The target is an HTH merR-type domain-containing protein from an Omnitrophica bacterium.

Target sequence (residues unprefixed): MNSKEEKIYKIKDIAQELGVSIQTVKNYENLGILPKAKRDEKGWRYYTQEDLIKIKALYKEEIKRI

Starting antibody Fv (heavy chain H:, light chain L:, each numbered sequentially): VH: EVQLVQSGAEVKKPGESLKISCRGSGYIFSRYNIGWVRQMPGKGLEWMGIILLLWDETRYSPSFQGQVTISADKSINTAYLQWSSLKASDTAMYYCARVGWRLRLPTTWFDYWGQGTLVTVSS VL: DIQMTQSPSSLSASVGDRVTITCRASQSVGNYLNWYQQKPGKTPKLLIYAASRLQSGVPSRFSGSGSGTDFTLTISSLQPEDFATYYCQQELDVTEISFGQGTKVEIK

The predicted pose of the binder on its target:
Amino acid sequence: MNSKEEKIYKIKDIAQELGVSIQTVKNYENLGILPKAKRDEKGWRYYTQEDLIKIKALYKEEIKRI
Amino acid sequence: EVQLVQSGAEVKKPGESLKISCRGSGYIFSRYNIGWVRQMPGKGLEWMGIILLLWDETRYSPSFQGQVTISADKSINTAYLQWSSLKASDTAMYYCARVGWRLRLPTTWFDYWGQGTLVTVSS
Amino acid sequence: DIQMTQSPSSLSASVGDRVTITCRASQSVGNYLNWYQQKPGKTPKLLIYAASRLQSGVPSRFSGSGSGTDFTLTISSLQPEDFATYYCQQELDVTEISFGQGTKVEIK
């Protein structure tokens, strides 16, 4: 299975990428830092590779201020 | 330096359309949200809505949903606020503001503001 | 919708006075509370974010405190340039951002 090119990410993966808790990722959605998440058939949040690229760009911008 | 520069004052009649602009500089424009705030003459600040530029998503205050359109052209670092049909009650100062945030802080804020665009809709 | 009520609506004070402005939310907003200053005819300016954090370039005589529903902006020693209207603002959800009605600080 070629998971890296077609991988779907979960909220835990986003929290890890940003170095924050899962609850903080949910708060970022409410605050408009992150968009309303895509939901799978069971109603769980998921993110695409394109989403992760944008999230990494947000992280880079924040790190430049440190 | 971060700057938000808004379009100039407007004098309009009821029923006319209007699109005002907010151009950002000194930062990566598409990585920050832009909010719009109304201030009616002699009154306080009212939040209107926000555009999530990185995500191409717009969210509105319930009071302004369907009353205005918020949009942007990222190729020229510009956000817009637009009315299809102005009313006299739209007479106000309109501010754009950049949404600031910090990793690990639980909130956001308006860290830089445009100079405002005075819109006068004559009765 | 979350109502933000500031007290007082206006006040008169002398240079050097300690000034306290309160902001009450109709429901808990955690620490999602910011303070802005607007001088007459000027653009609003961020003073305090996340209830108690001082924005860069803002004098240390300004401080913020509180959490939940009750918040305070304090000016420890009022200066001539501090005569302005002050607004609190909450942001629990981006669709429910609201400002307090403002507190006007005038010279006595």

All structures and binding changes here are computed predictions, not laboratory measurements.

## Variant 1: H:Trp55Asn

In CDR-H2, H:Trp55 hydrogen-bonds to the Ile33 backbone and packs against Leu34, Pro35, Asp51, Lys54 and Ile55. With H:Trp55Asn, would the binder hold the target more firmly?

Prediction: No, far less firmly. No reliable pose emerges. Asparagine is probably too small and polar to cover this largely nonpolar patch.

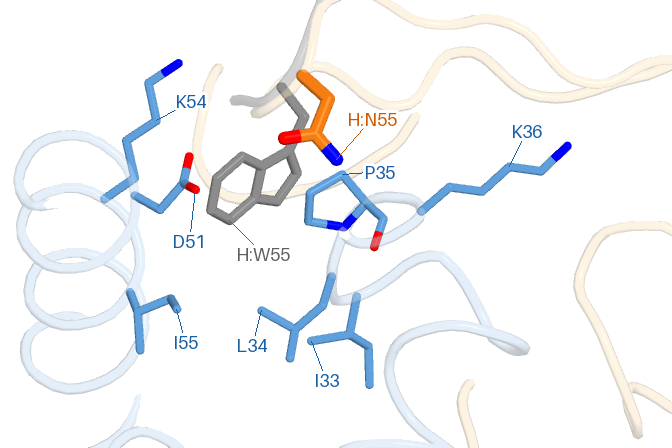
H:Trp55Asn overlaid on the baseline pose near Ile33, Leu34 and Pro35, with the old side chain gray, the new one orange and target residues blue. Each close-up shows one of several predicted models, with close polar atoms joined by dashes; the text counts only contacts that most of the models share.

## Variant 2: Both chains

H:Tyr32 hydrogen-bonds to Arg65, H:Leu52 rests on Gly32, and H:Leu54 and L:Val94 make backbone hydrogen bonds while packing on Leu58 and Leu31, respectively. Does a variant with H:Tyr32Arg, H:Leu52Thr, H:Leu54Glu and L:Val94Leu bind less well than the baseline?

Prediction: Yes, much less well. The model cannot place it confidently. Arginine near Arg65 and lost nonpolar packing are both plausible causes.

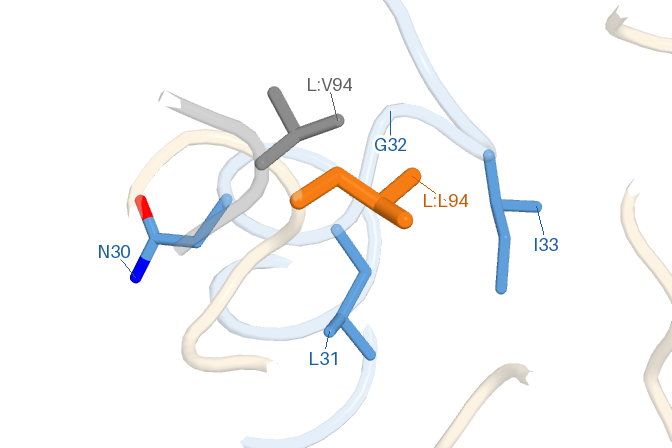
L:Val94Leu overlaid on the baseline pose near Asn30 and Leu31.

## Variant 3: The heavy-chain loops

H:Asn33 hydrogen-bonds to the backbone of Gly32, where H:Leu52 packs. H:Leu105 grazes Tyr28, and H:Thr108 lies against Leu31 and Ile33. If only improved binding counts, does combining H:Asn33Pro, H:Leu52Pro, H:Leu105Phe and H:Thr108Leu qualify?

Prediction: It doesn't; binding falls sharply. The pose shifts, with both prolines and H:Leu108 on Leu31, and H:Leu54 leaves Leu58. Proline cannot donate the hydrogen bond to Gly32 and may distort the loops.

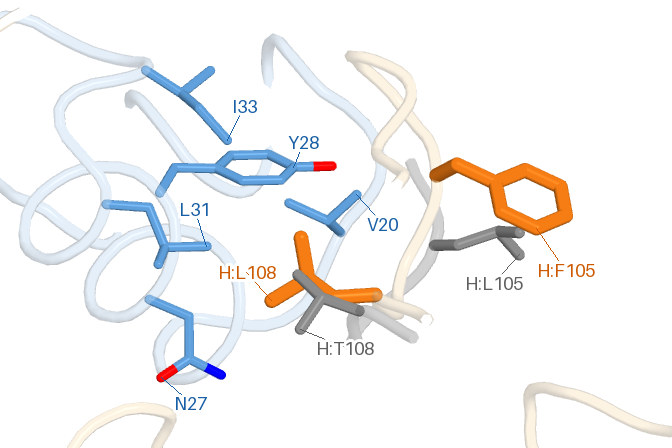
H:Thr108Leu and H:Leu105Phe near Asn27, Tyr28 and Leu31, with the old binder overlaid on the new pose.

## Variant 4: H:Trp55Phe

H:Trp55 offers both a broad ring and a hydrogen bond to Ile33. Where does H:Trp55Phe stand relative to the baseline?

Prediction: About level, so the baseline stays. Phenylalanine loses that bond and the Asp51 contact, keeps the other packing and reaches Leu58. The nonpolar ring seems to matter more than the bond.

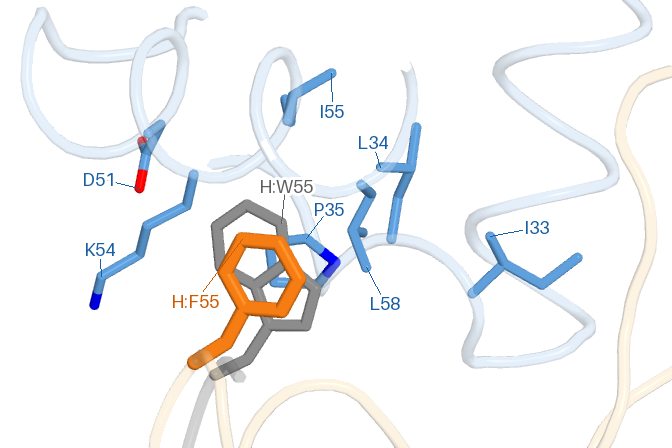
H:Trp55Phe among Leu34, Pro35, Lys54, Ile55 and Leu58.

## Variant 5: H:Leu103Ile

In CDR-H3, H:Leu103 packs against Val20, Tyr59 and Glu62, and its backbone hydrogen-bonds to Glu62. How would H:Leu103Ile shift binding?

Prediction: Probably very little. Isoleucine keeps the Glu62 contacts and trades Val20 and Tyr59 for Tyr28, apparently an even exchange.

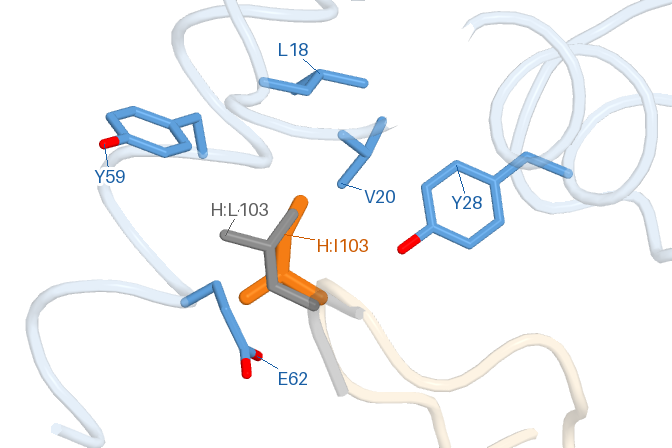
H:Leu103Ile near Val20, Tyr28, Tyr59 and Glu62.

## Variant 6: H:Trp55Arg

H:Trp55 bridges the target's Ile33–Pro35 loop and the helix bearing Asp51 and Lys54. Does H:Trp55Arg hold on as well as before?

Prediction: No, it holds on far less well. In a shifted pose, arginine touches Gly32, Lys36 and the Leu34 backbone, while H:Asn33 loses its bond to Gly32. A long, charged chain seems unable to replace the ring.

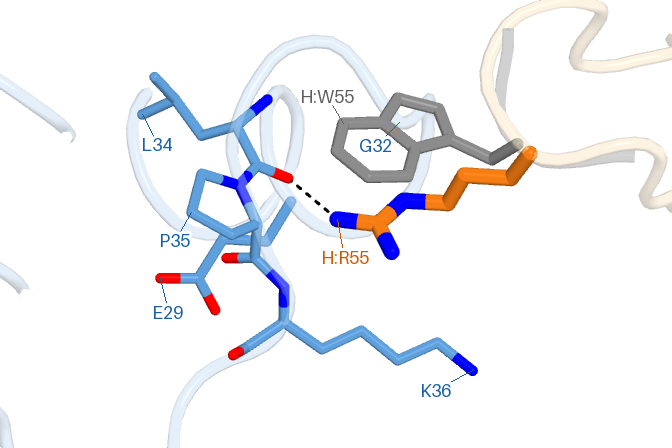
H:Trp55Arg near Gly32, Leu34 and Lys36, with the old binder overlaid on the new pose.

## Variant 7: H:Arg31Lys

In CDR-H1, H:Arg31 only brushes Ala57, Leu58 and Glu61. Would H:Arg31Lys give a firmer hold?

Prediction: No, about as firm as before. Lysine keeps the charge and the same glancing contacts, so there is probably little to change.

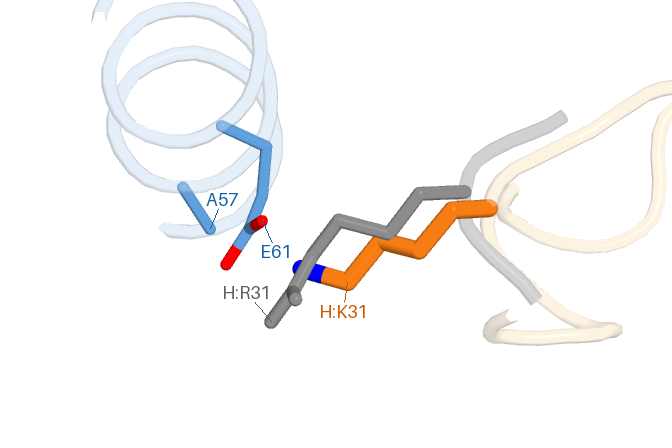
H:Arg31Lys beside Ala57 and Glu61.

## Variant 8: Both chains

H:Leu52 sits on Gly32, H:Leu54 on Lys54 and Leu58, and H:Thr108 on Leu31 and Ile33, while L:Tyr32 hydrogen-bonds to Asn27. Do H:Leu52Phe, H:Leu54Glu, H:Thr108Ile and L:Tyr32Gln together weaken binding?

Prediction: Yes, greatly. H:Phe52 and H:Ile108 keep their partners, but L:Gln32 loses Asn27 and H:Glu54 hardly reaches Lys54, forming no salt bridge. The Asn27 bond also disappears harmlessly in variant 4, making H:Leu54Glu the likelier, though unisolated, cause.

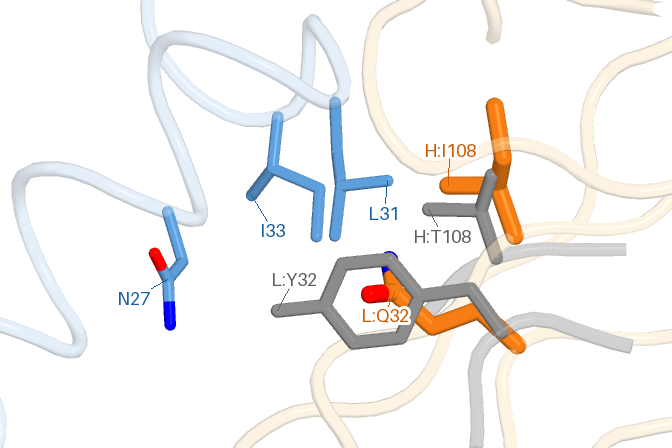
H:Thr108Ile and L:Tyr32Gln near Asn27, Leu31 and Ile33.

## Variant 9: H:Leu52Met

H:Leu52 covers Gly32 in the target's loop. Does H:Leu52Met qualify as an improvement?

Prediction: It doesn't; binding is flat. Methionine keeps Gly32 and adds Pro35. A flexible nonpolar chain evidently fits, but the added contact brings no clear gain.

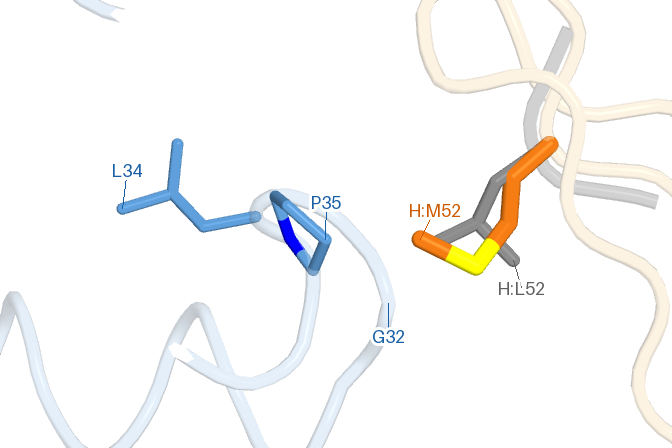
H:Leu52Met beside Gly32, Leu34 and Pro35.

## Variant 10: CDR-H2, CDR-H3 and CDR-L3

H:Trp55 covers the Leu34 patch, H:Trp101 packs on Ile33 and Leu58, H:Arg102 lies near the like-charged Arg65, and L:Thr95 has no lasting contact. Where do H:Trp55Tyr, H:Trp101Phe, H:Arg102Ser and L:Thr95Glu leave the binder?

Prediction: Far behind the baseline. With no trustworthy pose, contacts cannot explain the loss. Tyrosine's hydroxyl might suit the nonpolar patch poorly.

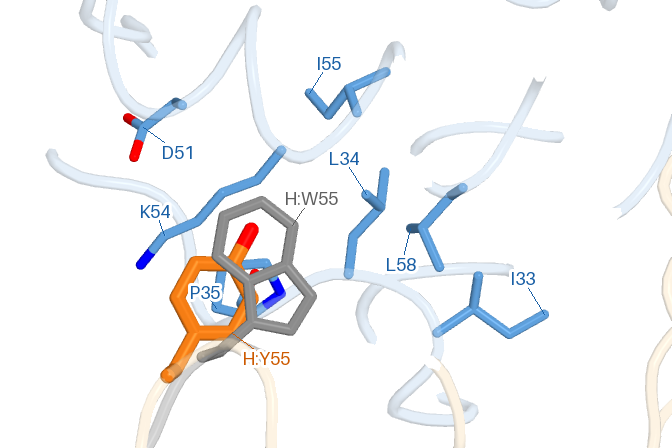
H:Trp55Tyr overlaid on the baseline pose near Leu34, Pro35 and Ile55.

## Variant 11: CDR-H2, CDR-H3 and CDR-L3

Again H:Trp55 lies on the Leu34 patch, H:Trp101 on Ile33 and Leu58, and H:Arg102 near Arg65; L:Leu92 skims Asn30 and Leu31. How would binding shift with H:Trp55Phe, H:Trp101Phe, H:Arg102Ser and L:Leu92Thr?

Prediction: It would probably strengthen, and all four substitutions enter the baseline. Both phenylalanines keep most or all of the packing, the like-charge pairing at H:102 disappears, and H:Leu103 and H:Pro106 gain contacts with Tyr28. Relieved repulsion may help, but no single substitution can take the credit. The two CDR-H3 changes also appear in variant 10, which points to H:Tyr55 or L:Glu95 as the difficulty there.

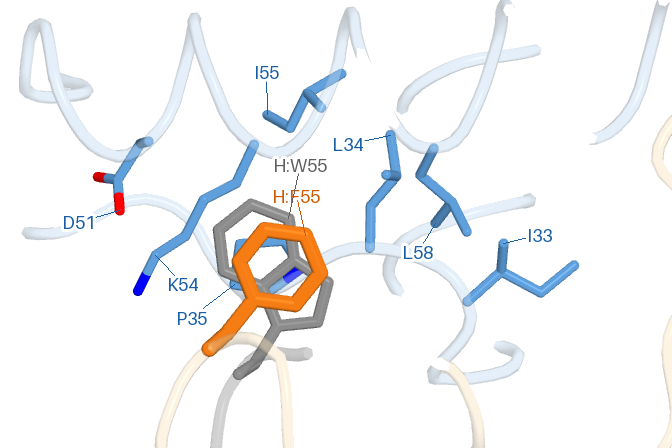
H:Trp55Phe against Leu34, Pro35, Lys54 and Ile55.

## Variant 12: L:Thr92Ile

In CDR-L3, L:Thr92 just grazes Asn30. Does L:Thr92Ile hold on as well as the new baseline?

Prediction: Yes, about as well, and threonine stays. Isoleucine only brushes Asn30 and Leu31, suggesting a peripheral position.

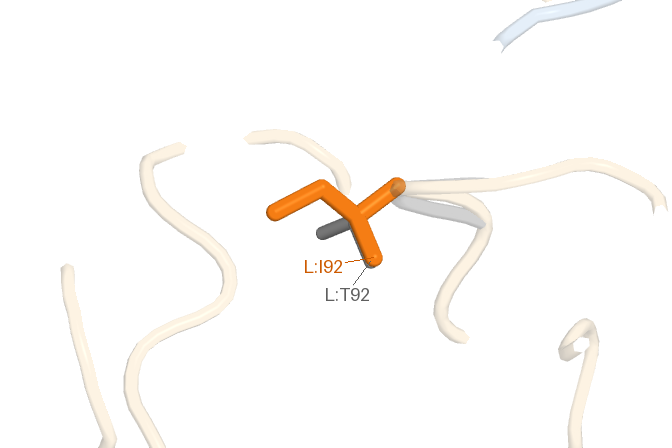
L:Thr92Ile, with no target residue close enough to be drawn.

## Variant 13: H:Arg104Ser

In CDR-H3, H:Arg104 packs on the target's terminal Ile66. Would the binder grip more firmly with H:Arg104Ser?

Prediction: No, about as firmly. Serine makes no persistent contact, so the Ile66 packing appears dispensable.

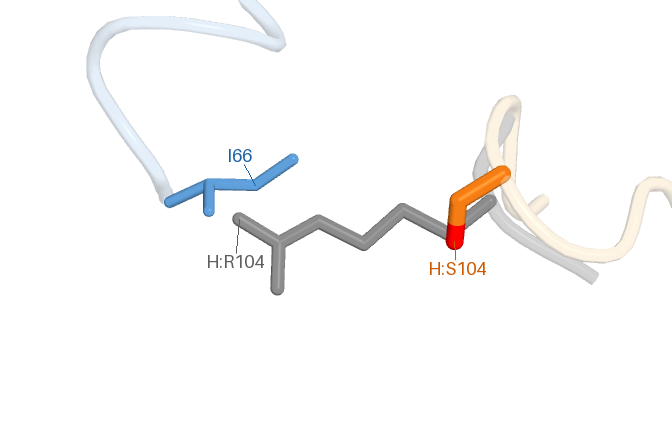
H:Arg104Ser near Ile66.

## Variant 14: H:Pro106Val

In CDR-H3, H:Pro106 packs on Tyr28 and Leu31. Does H:Pro106Val bind less well than the baseline?

Prediction: No, it binds better and becomes the baseline. Valine packs on Thr24 and Tyr28, H:Ser102 and the H:Leu103 backbone gain hydrogen bonds to Glu62, and H:Phe55 reaches Leu58. Removing proline's constraint may let the loop settle against both helices.

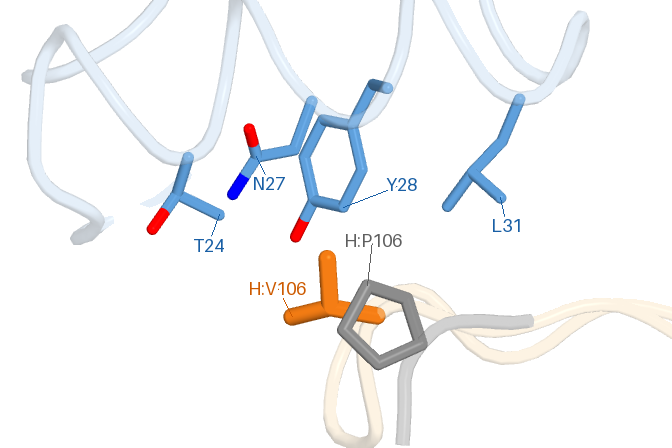
H:Pro106Val beside Thr24, Tyr28 and Leu31.

## Variant 15: Both chains

H:Leu54 packs on Lys54 and Leu58, H:Ser102 hydrogen-bonds to Glu62, H:Val106 meets Thr24 and Tyr28, and L:Asp93 skims Asn30. Do H:Leu54Glu, H:Ser102Gly, H:Val106Ile and L:Asp93Glu together qualify as a gain?

Prediction: They don't; binding drops steeply. No dependable pose is found. H:Leu54Glu again accompanies a large loss, although glycine also removes a side chain that bonds to Glu62.

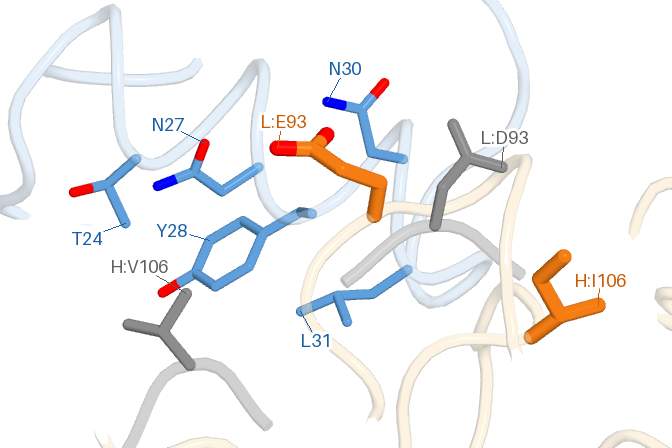
H:Val106Ile and L:Asp93Glu overlaid on the baseline pose near Thr24, Tyr28 and Asn30.

## Variant 16: The heavy-chain loops

H:Tyr32 hydrogen-bonds to Glu61 and Arg65, and H:Arg59 to the Glu29 and Leu34 backbones. H:Leu52 covers Gly32, and H:Val106 touches Thr24 and Tyr28. Where does a variant with H:Tyr32Phe, H:Leu52Asp, H:Arg59Asn and H:Val106Leu stand?

Prediction: Far behind the baseline. Its placement is uncertain. Losing tyrosine's hydroxyl, shortening H:59 and putting a charge against Gly32 could each contribute.

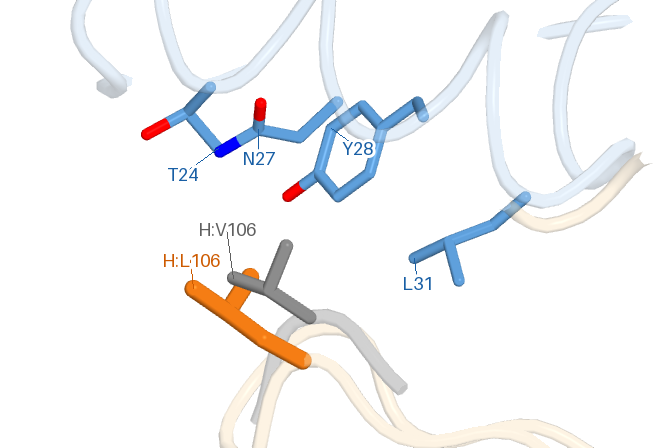
H:Val106Leu overlaid on the baseline pose near Thr24 and Tyr28.

## Variant 17: The heavy-chain loops

H:Tyr32 bonds to Glu61 and Arg65, H:Arg59 to the Glu29 and Leu34 backbones, and H:Ser102 to Glu62, while H:Leu52 rests on Gly32. How would H:Tyr32Lys, H:Leu52Ile, H:Arg59Gly and H:Ser102Arg shift binding?

Prediction: It would likely weaken greatly. H:Ile52 still covers Gly32, but H:Lys32 and H:Gly59 lose contact, and H:Arg102 scarcely meets Glu62. The combined loss of hydrogen bonds is the probable reason.

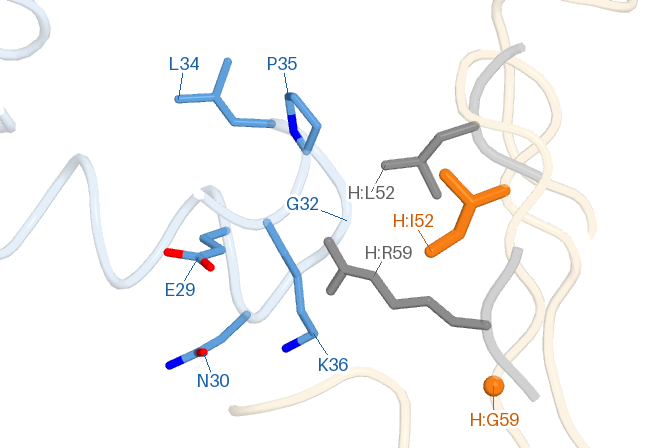
H:Arg59Gly and H:Leu52Ile near Glu29, Gly32, Leu34 and Lys36.

## Variant 18: L:Thr95Glu

In CDR-L3, L:Thr95 has no stable target contact. Does L:Thr95Glu hold on as well as before?

Prediction: Yes, about as well, and the baseline stays. Glutamate forms a salt bridge with Lys36, perhaps too exposed to add much. This tolerance casts further suspicion on H:Tyr55 in variant 10, though the backgrounds differ.

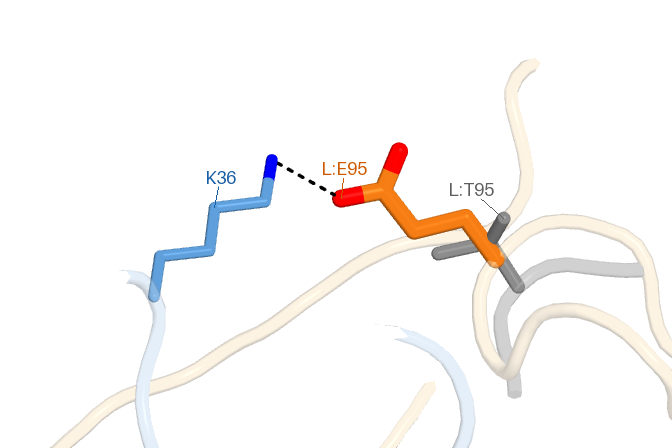
L:Thr95Glu beside Lys36.

## What the predictions favor

The best design is variant 14, carrying H:Trp55Phe, H:Trp101Phe, H:Arg102Ser, H:Pro106Val and L:Leu92Thr. Its interface is confidently modelled, and it is predicted to bind far better than the start.

Final sequence: VH: EVQLVQSGAEVKKPGESLKISCRGSGYIFSRYNIGWVRQMPGKGLEWMGIILLLFDETRYSPSFQGQVTISADKSINTAYLQWSSLKASDTAMYYCARVGFSLRLVTTWFDYWGQGTLVTVSS VL: DIQMTQSPSSLSASVGDRVTITCRASQSVGNYLNWYQQKPGKTPKLLIYAASRLQSGVPSRFSGSGSGTDFTLTISSLQPEDFATYYCQQETDVTEISFGQGTKVEIK

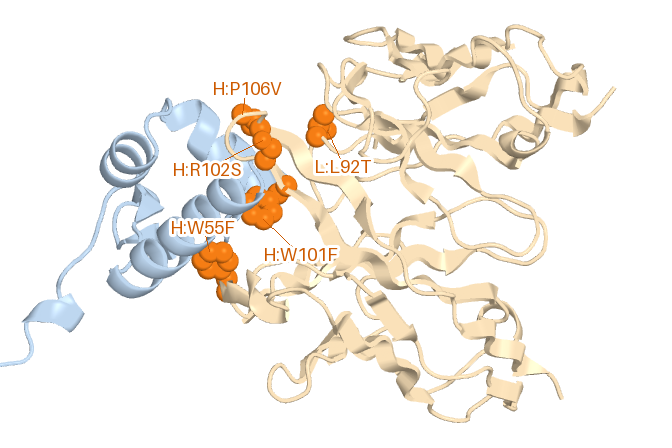
The final complex, with the target pale blue, the binder pale orange and side chains that differ from the start as orange spheres.

The predictions favor nonpolar cover for the target's Leu31–Pro35 stretch and the helix face bearing Lys54, Ile55 and Leu58. The clearest preference is phenylalanine or tryptophan at H:55. It is supported by leucine at H:54, leucine or methionine at H:52, phenylalanine at H:101 and valine at L:94. In CDR-H3, valine outperforms proline at H:106, and leucine or isoleucine suits H:103.

Around this core, the modelled hydrogen bonds look worth keeping: H:Tyr32 to Glu61 and Arg65, H:Asn33 and H:Arg59 to the target's backbone, and H:Ser102 to Glu62. The substitutions tried at H:31, H:104, L:92 and L:95 make little predicted difference.

The predictions argue against asparagine or arginine at H:55. On weaker evidence, drawn only from combined substitutions, they also disfavor tyrosine there, glutamate at H:54, proline at H:33 or H:52, and replacing H:Tyr32 or H:Arg59.